A nanobody against signal recognition particle protein SRP19

The target is the signal recognition particle 19 kDa protein of Thermogladius calderae: MSREYEKRKVVIYPHYIDCSSTRSEGRRVPKSLCVPNPTLEEIEKAARRLGFEVEVEADKKYPRMWRKAGRVVVNKVFSKTRLLKLISMELKKTRG

Our starting binder is a 112-residue nanobody: EVQLVESGGGLVQAGGSLRLSCVASGIPLSEHNPAWYRQPPGNERDWVATILDDELLFADSVKGRFTVSRDNAKNTLYLQMNSLEPEDTATYYCWDTDNRIWGQGTLVTVSS

A model of the two together, with the target as the first chain:
Amino acid sequence: MSREYEKRKVVIYPHYIDCSSTRSEGRRVPKSLCVPNPTLEEIEKAARRLGFEVEVEADKKYPRMWRKAGRVVVNKVFSKTRLLKLISMELKKTRG
Amino acid sequence: EVQLVESGGGLVQAGGSLRLSCVASGIPLSEHNPAWYRQPPGNERDWVATILDDELLFADSVKGRFTVSRDNAKNTLYLQMNSLEPEDTATYYCWDTDNRIWGQGTLVTVSS
Repeated sequence: MSREYEKRKVVIYPHYIDCSSTRSEGRRVPKSLCVPNPTLEEIEKAARRLGFEVEVEADKKYPRMWRKAGRVVVNKVFSKTRLLKLISMELKKTRG
Repeated sequence: EVQLVESGGGLVQAGGSLRLSCVASGIPLSEHNPAWYRQPPGNERDWVATILDDELLFADSVKGRFTVSRDNAKNTLYLQMNSLEPEDTATYYCWDTDNRIWGQGTLVTVSS
């Protein structure tokens, strides 16, 4: 079976981590690990600081938005859940 | 009052081993997401290892050489460092993600 993420590529949207998003709106980390209004730049830098290869795809991941939202693509061996929590931890360190 | 206190650093020869401890007070480490970071001389603090939801995660540079563990009865996080290399020289810090609190750090120097 061919996988889009053979190098364990994981797609990360800012709303996955954003304290402003509810679970139904797509937040995927618990409130204890969320970060308010994370930017693509912050997420990219956090992932790179953790040692991951990272690509930023600016805009067009949300259906028709007044503000364009991008995503970060990370090459990783961790599960998506573990990766999101680890990035959230690093974001909290960077902001503090 | 939350405090993290690291200990166990020192001078060690390349190839040697060292065990660091981080004693927490004011928080139960079993309910938190603690991590080890290190700051090489003249550099920023880099992630080393963490326990996230009871899973052990490591930076690629230390995988296979370092182990992280927790003793809940002593409220202590450990970092076992084996096969040390001069590049591992740094001040090692304990970090509590939930409270965003650092310890004071413990210096590890690896001589060749």

The site is largely helical, with hydrophobic L50, L86 and M89 among positively charged R49, R82, K85, K92 and K93. The nanobody lays framework W47 on the hydrophobic patch and meets several of those charges with acidic side chains. Numbering runs sequentially along each chain, not by an antibody scheme.

All structures and mutation effects here are computed predictions, not measurements. Each candidate is made from the best design so far and compared with it.

1. Should E55I go into an affinity-maturation round? No, it is predicted to undermine binding. In CDR2, E55 forms a salt bridge with target R82. Isoleucine still touches that arginine but cannot pair with its charge, which probably explains the loss. We keep the starting design.

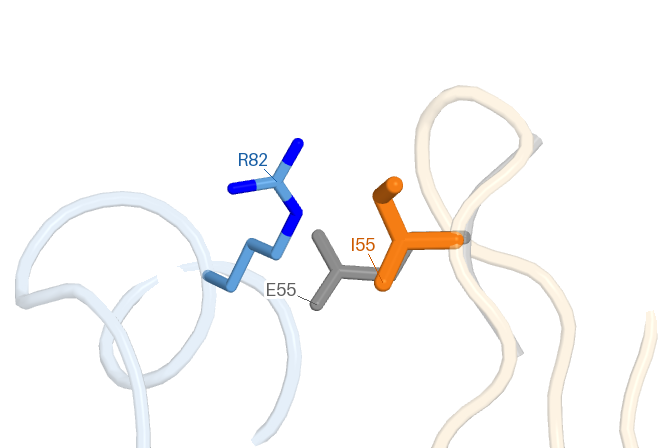
E55I beside target R82, with the old side chain gray, the new one orange and target residues blue. Throughout, dashed lines are the polar contacts of just the one model drawn; some don't hold up in repeat predictions, and the text doesn't count them.

2. Is a candidate combining N33V, E55I and D98E a tighter or a looser binder? Tighter, by prediction, and all three mutations carry forward. N33 in CDR1 and D98 in CDR3 only graze the target's loop residue L33. Hydrophobic valine now rests against it, and the longer glutamate reaches both L33 and S32. Binder L52 also gains contact with target R82. Since I55 again gives up its salt bridge, the other two mutations seem to outweigh that cost, though we cannot divide the credit.

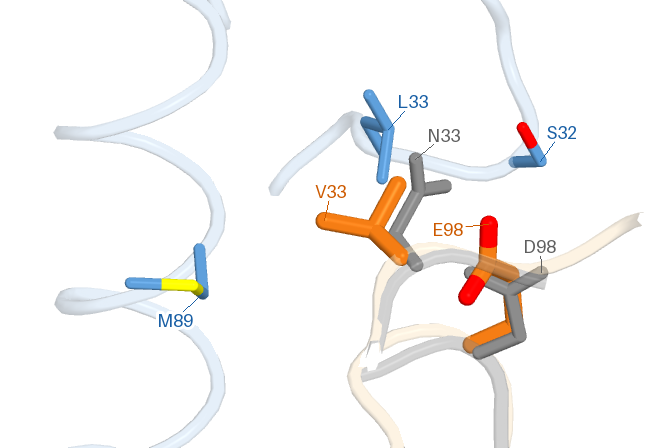
D98E and N33V with target S32, L33 and M89.

3. Do V33N, F58Y and R100E together hurt or help? They hurt predicted binding badly, leaving no reliable complex. Binder F58 has no lasting contact, but V33 touches target L33, and R100 in CDR3 lies against target K92 and R95, hydrogen-bonding to their backbone. Losing either the valine's packing or the arginine's bonds could be responsible.

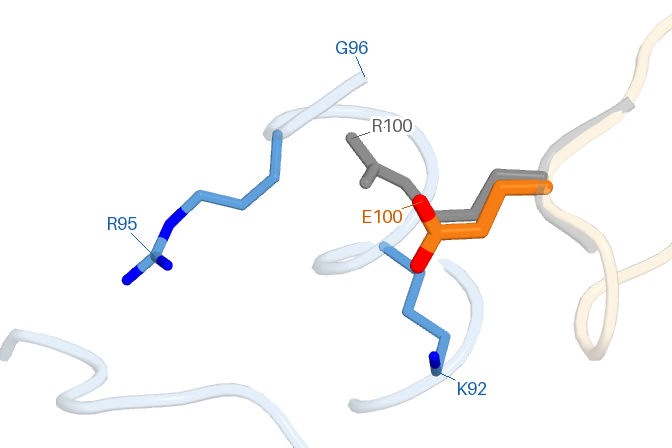
R100E, overlaid on the earlier pose, with target K92, R95 and G96.

4. Suppose we introduce R100S alone: is binding predicted to drop? Yes, sharply, and the nanobody can no longer be placed with confidence. Serine is probably too short to reach the target backbone at K92 and R95. Notice that a positive side chain can suit a positive surface when it has backbone oxygens to bond with.

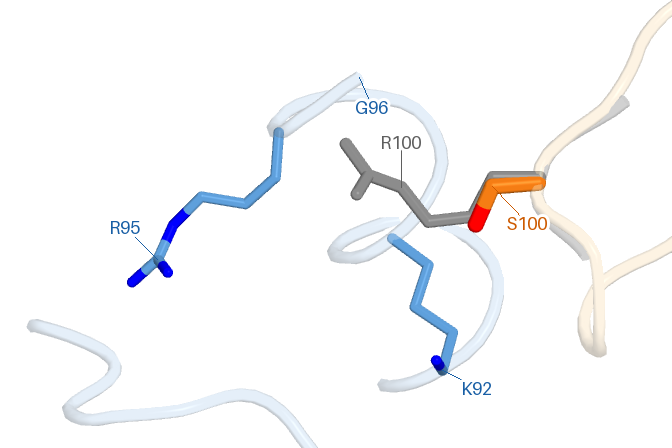
R100S, overlaid on the earlier pose, with target K92, R95 and G96.

5. Could you say whether L52I is a favourable change? It is, with stronger binding predicted, so we keep it. Leucine at this CDR2 position touches target R82 and K85, whereas isoleucine touches K85 and L86. Moving the branch nearer the backbone may give a better fit against hydrophobic L86.

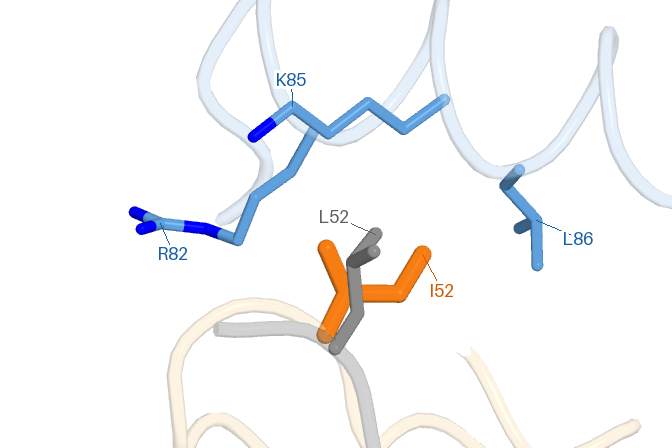
L52I among target R82, K85 and L86.

6. Would you advance T50F, I55D and R100Q together? The prediction says no: binding is far worse, with no dependable pose. In CDR2, phenylalanine may crowd target M89, which T50 touches, while aspartate offers a charge to target R82. Glutamine shortens the side chain reaching toward target K92 and R95. Given R100S, we suspect that last mutation, but this candidate does not isolate it.

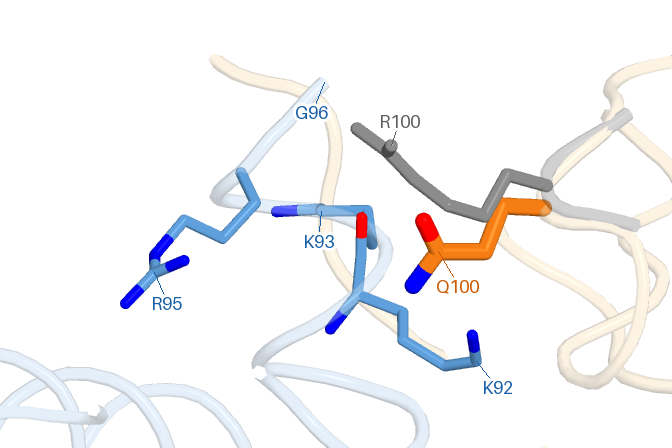
R100Q, superimposed on the earlier pose, with target K92, K93, R95 and G96.

7. Against the best design so far, does I52E bind more tightly or more loosely? Much more loosely, the prediction suggests, and its placement becomes uncertain. An acid near target K85 sounds attractive, but I52 also covers target L86, and burying a charge there is probably costly.

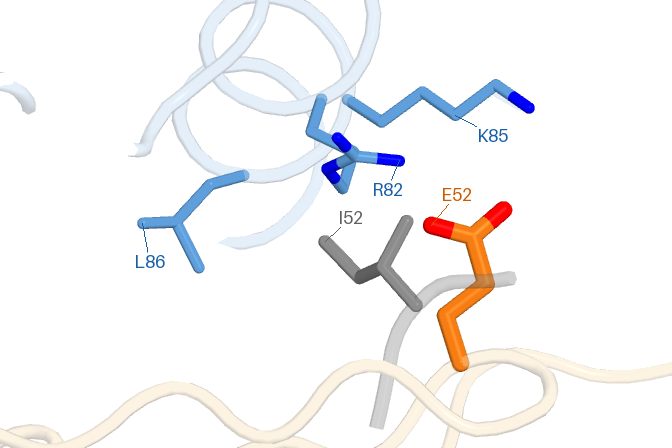
I52E, superimposed on the earlier pose, with target R82, K85 and L86.

8. Do S30R, I52Y and R100E help or hurt? They greatly hurt predicted binding, and no clear pose emerges. S30 in CDR1 makes no consistent contact, so the likelier causes are disturbed packing on target K85 and L86 and the loss of binder R100's hydrogen bonds.

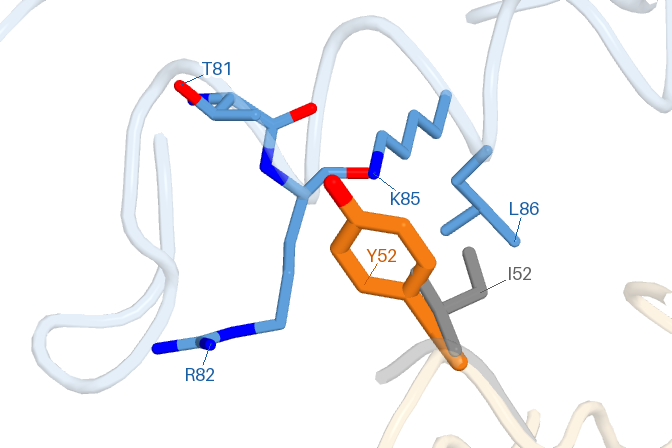
I52Y, laid onto the earlier pose, with target T81, R82, K85 and L86.

9. If we make I52Y, T97H and E98Y, should we expect binding to fall? Yes, the predicted fall is steep, leaving the complex unresolved. In CDR3, T97 sits among target L33, M89 and K92, and E98 lies on target S32 and L33. Three rings arrive at occupied contact points, and any of them might fit poorly.

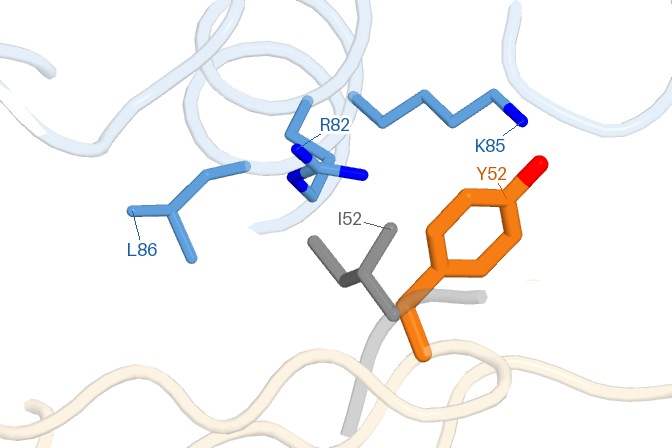
I52Y, laid onto the earlier pose, with target R82, K85 and L86.

10. May I ask whether I52Y by itself is favourable? No, it is strongly unfavourable for predicted binding, and enough alone to leave the pose in doubt. A flat ring with a polar tip may fit target K85 and L86 less well than isoleucine, though we have no trustworthy contacts to confirm that.

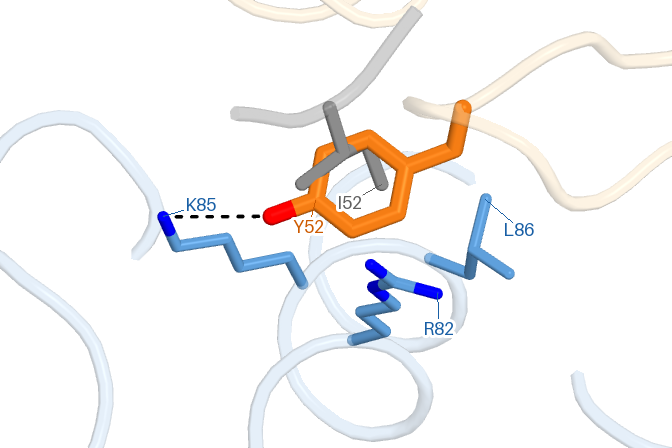
I52Y beside target R82, K85 and L86.

11. Does E98M belong in a maturation round? No, it seems to undermine binding severely, and the prediction settles on no firm arrangement. Methionine might seem a good partner for target L33, but glutamate's charge may matter on so basic a surface. E98 makes no salt bridge, so its contacts alone do not explain this result.

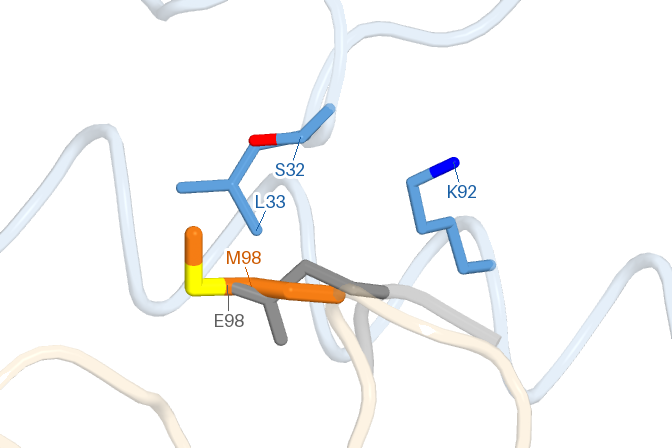
E98M beside target S32, L33 and K92.

12. Is the D53S candidate tighter or looser than the best design so far? It is predicted to be far looser, with no convincing complex. D53 in CDR2 forms a salt bridge with target K85. Neutral serine cannot replace that pairing, which suggests the bridge matters.

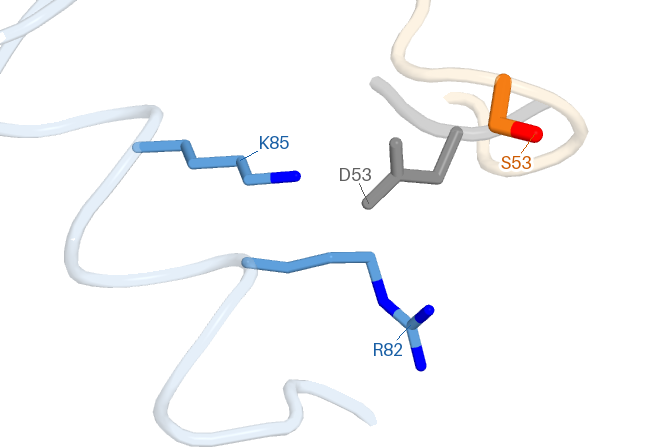
D53S, overlaid on the earlier pose, with target R82 and K85.

13. Would you say E98Y hurts or helps? It hurts modelled binding greatly, and the nanobody's position becomes unreliable. Tyrosine, like methionine, removes the charge beside target S32 and L33. Extra hydrophobic surface apparently does not substitute for glutamate here.

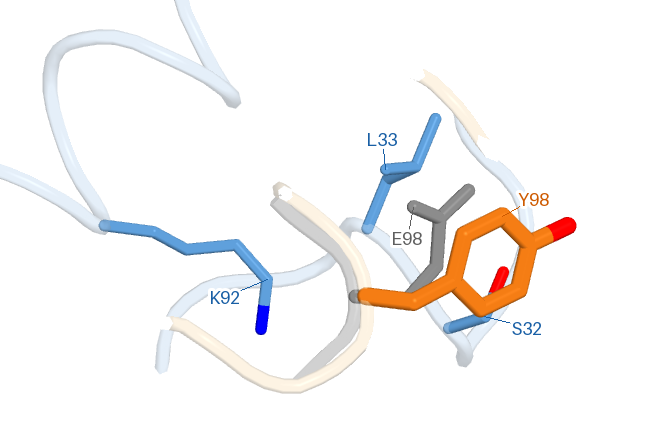
E98Y, overlaid on the earlier pose, with target S32, L33 and K92.

14. Assume we introduce T97Q: is binding predicted to drop? Yes, by a wide margin, with no well-defined pose remaining. Compact threonine fits among target L33, M89 and K92, where a longer side chain with a polar amide may have too little room.

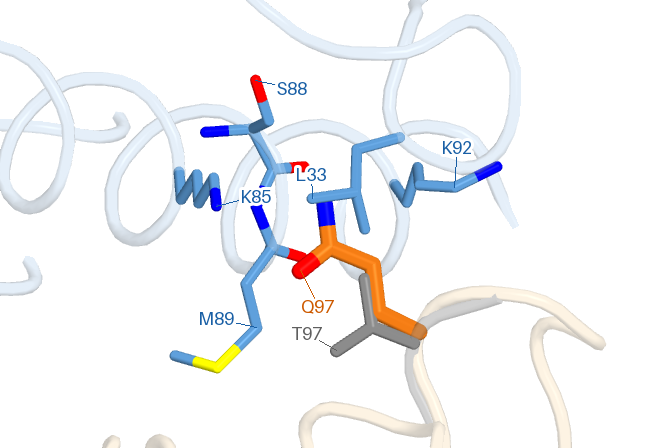
T97Q, superimposed on the earlier pose, with target L33, K85, S88, M89 and K92.

15. Could you tell me whether L57I with F58G is favourable? Yes, predicted binding improves, and both CDR2 mutations carry forward. L57 touches target F78 and L86, while I57 keeps only F78. Position 58 has no steady partner before or after. Nearby, binder I52 gains contact with target R82, and binder D53 now also nestles against target K85. The loop may be settling differently, but neither mutation can be credited alone.

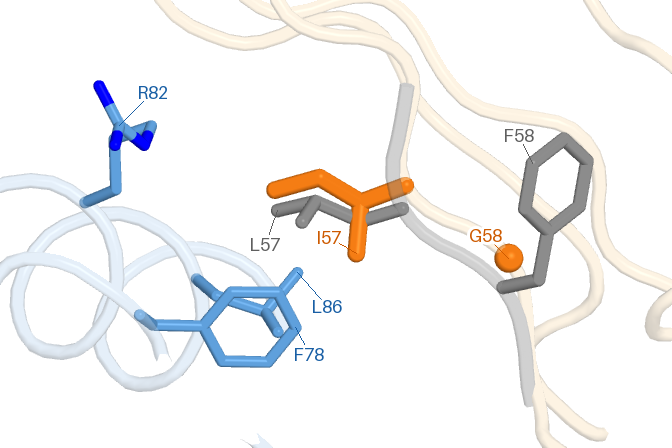
L57I and F58G with target F78, R82 and L86.

16. Should V33F, I52W and G58E go forward? No, predicted binding weakens. F33 keeps target L33 but loses the contact V33 now has with M89. W52 trades target R82 for M89 while keeping K85 and L86, and E58 finds no steady partner. Elsewhere, binder E44, I57 and W95 gain contacts, while T50, D53 and E98 lose their packing against target M89, K85 and L33, respectively. The rings may be displacing useful neighbours. Still, this candidate holds a pose with tryptophan, so size alone is unlikely to explain I52Y.

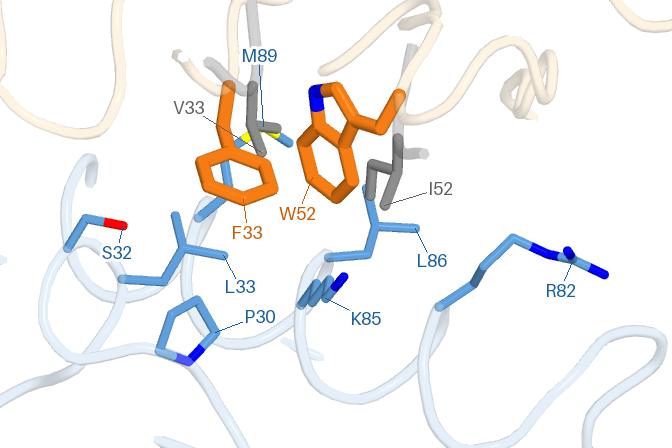
I52W and V33F with target residues including L33, R82, K85, L86 and M89.

17. With D53K, I57F and T97L, is the nanobody tighter or looser? Far looser, by prediction, and it cannot be reliably positioned. Lysine puts a like charge opposite target K85, phenylalanine adds bulk beside target F78, and leucine enlarges the residue among target L33, M89 and K92. The single mutations at 53 and 97 make both positions suspects.

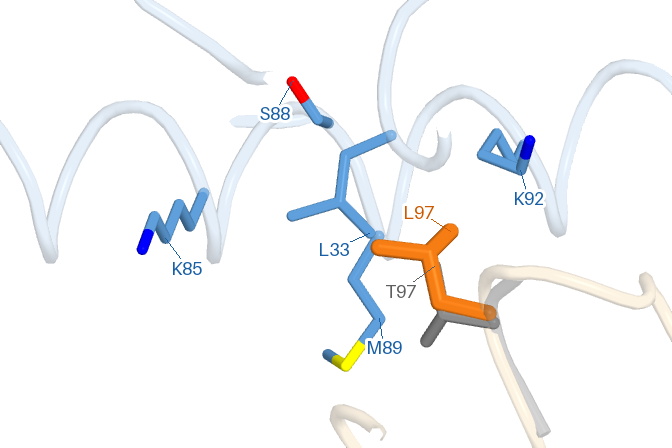
T97L, laid onto the earlier pose, with target L33, K85, S88, M89 and K92.

The best design overall is candidate 15, which carries N33V, L52I, E55I, L57I, F58G and D98E. It is predicted to bind far better than the start, with a confidently modelled interface.

Its sequence is: EVQLVESGGGLVQAGGSLRLSCVASGIPLSEHVPAWYRQPPGNERDWVATIIDDILIGADSVKGRFTVSRDNAKNTLYLQMNSLEPEDTATYYCWDTENRIWGQGTLVTVSS

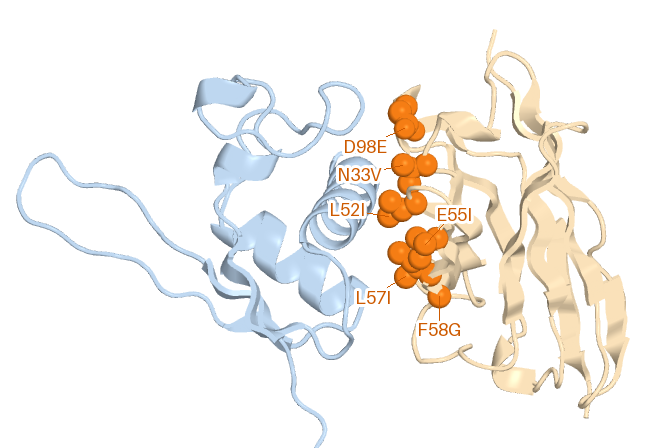
The final complex, with the target pale blue, the binder pale orange and side chains that differ from the start as orange spheres.

So what does this target want from a binder? The predictions favour compact packing surrounded by well-placed charges. The framework, never varied here, supplies the base: W47 covers target L50, L86 and M89, Y37 hydrogen-bonds to target E90, and E44 and D46 pair with target R49.

In the binder's loops, the clearest preferences are isoleucine at 52 against target K85 and L86, aspartate at 53 for the K85 salt bridge, small threonine at 97 beside M89, glutamate at 98 along S32 and L33, and arginine at 100 for the backbone of K92 and R95. Binder V33, I55, I57 and G58 are favoured only as parts of combinations. The predictions argue against glutamate or tyrosine at 52, lengthening the side chain at 97, and giving up the charged residues at 53, 98 or 100.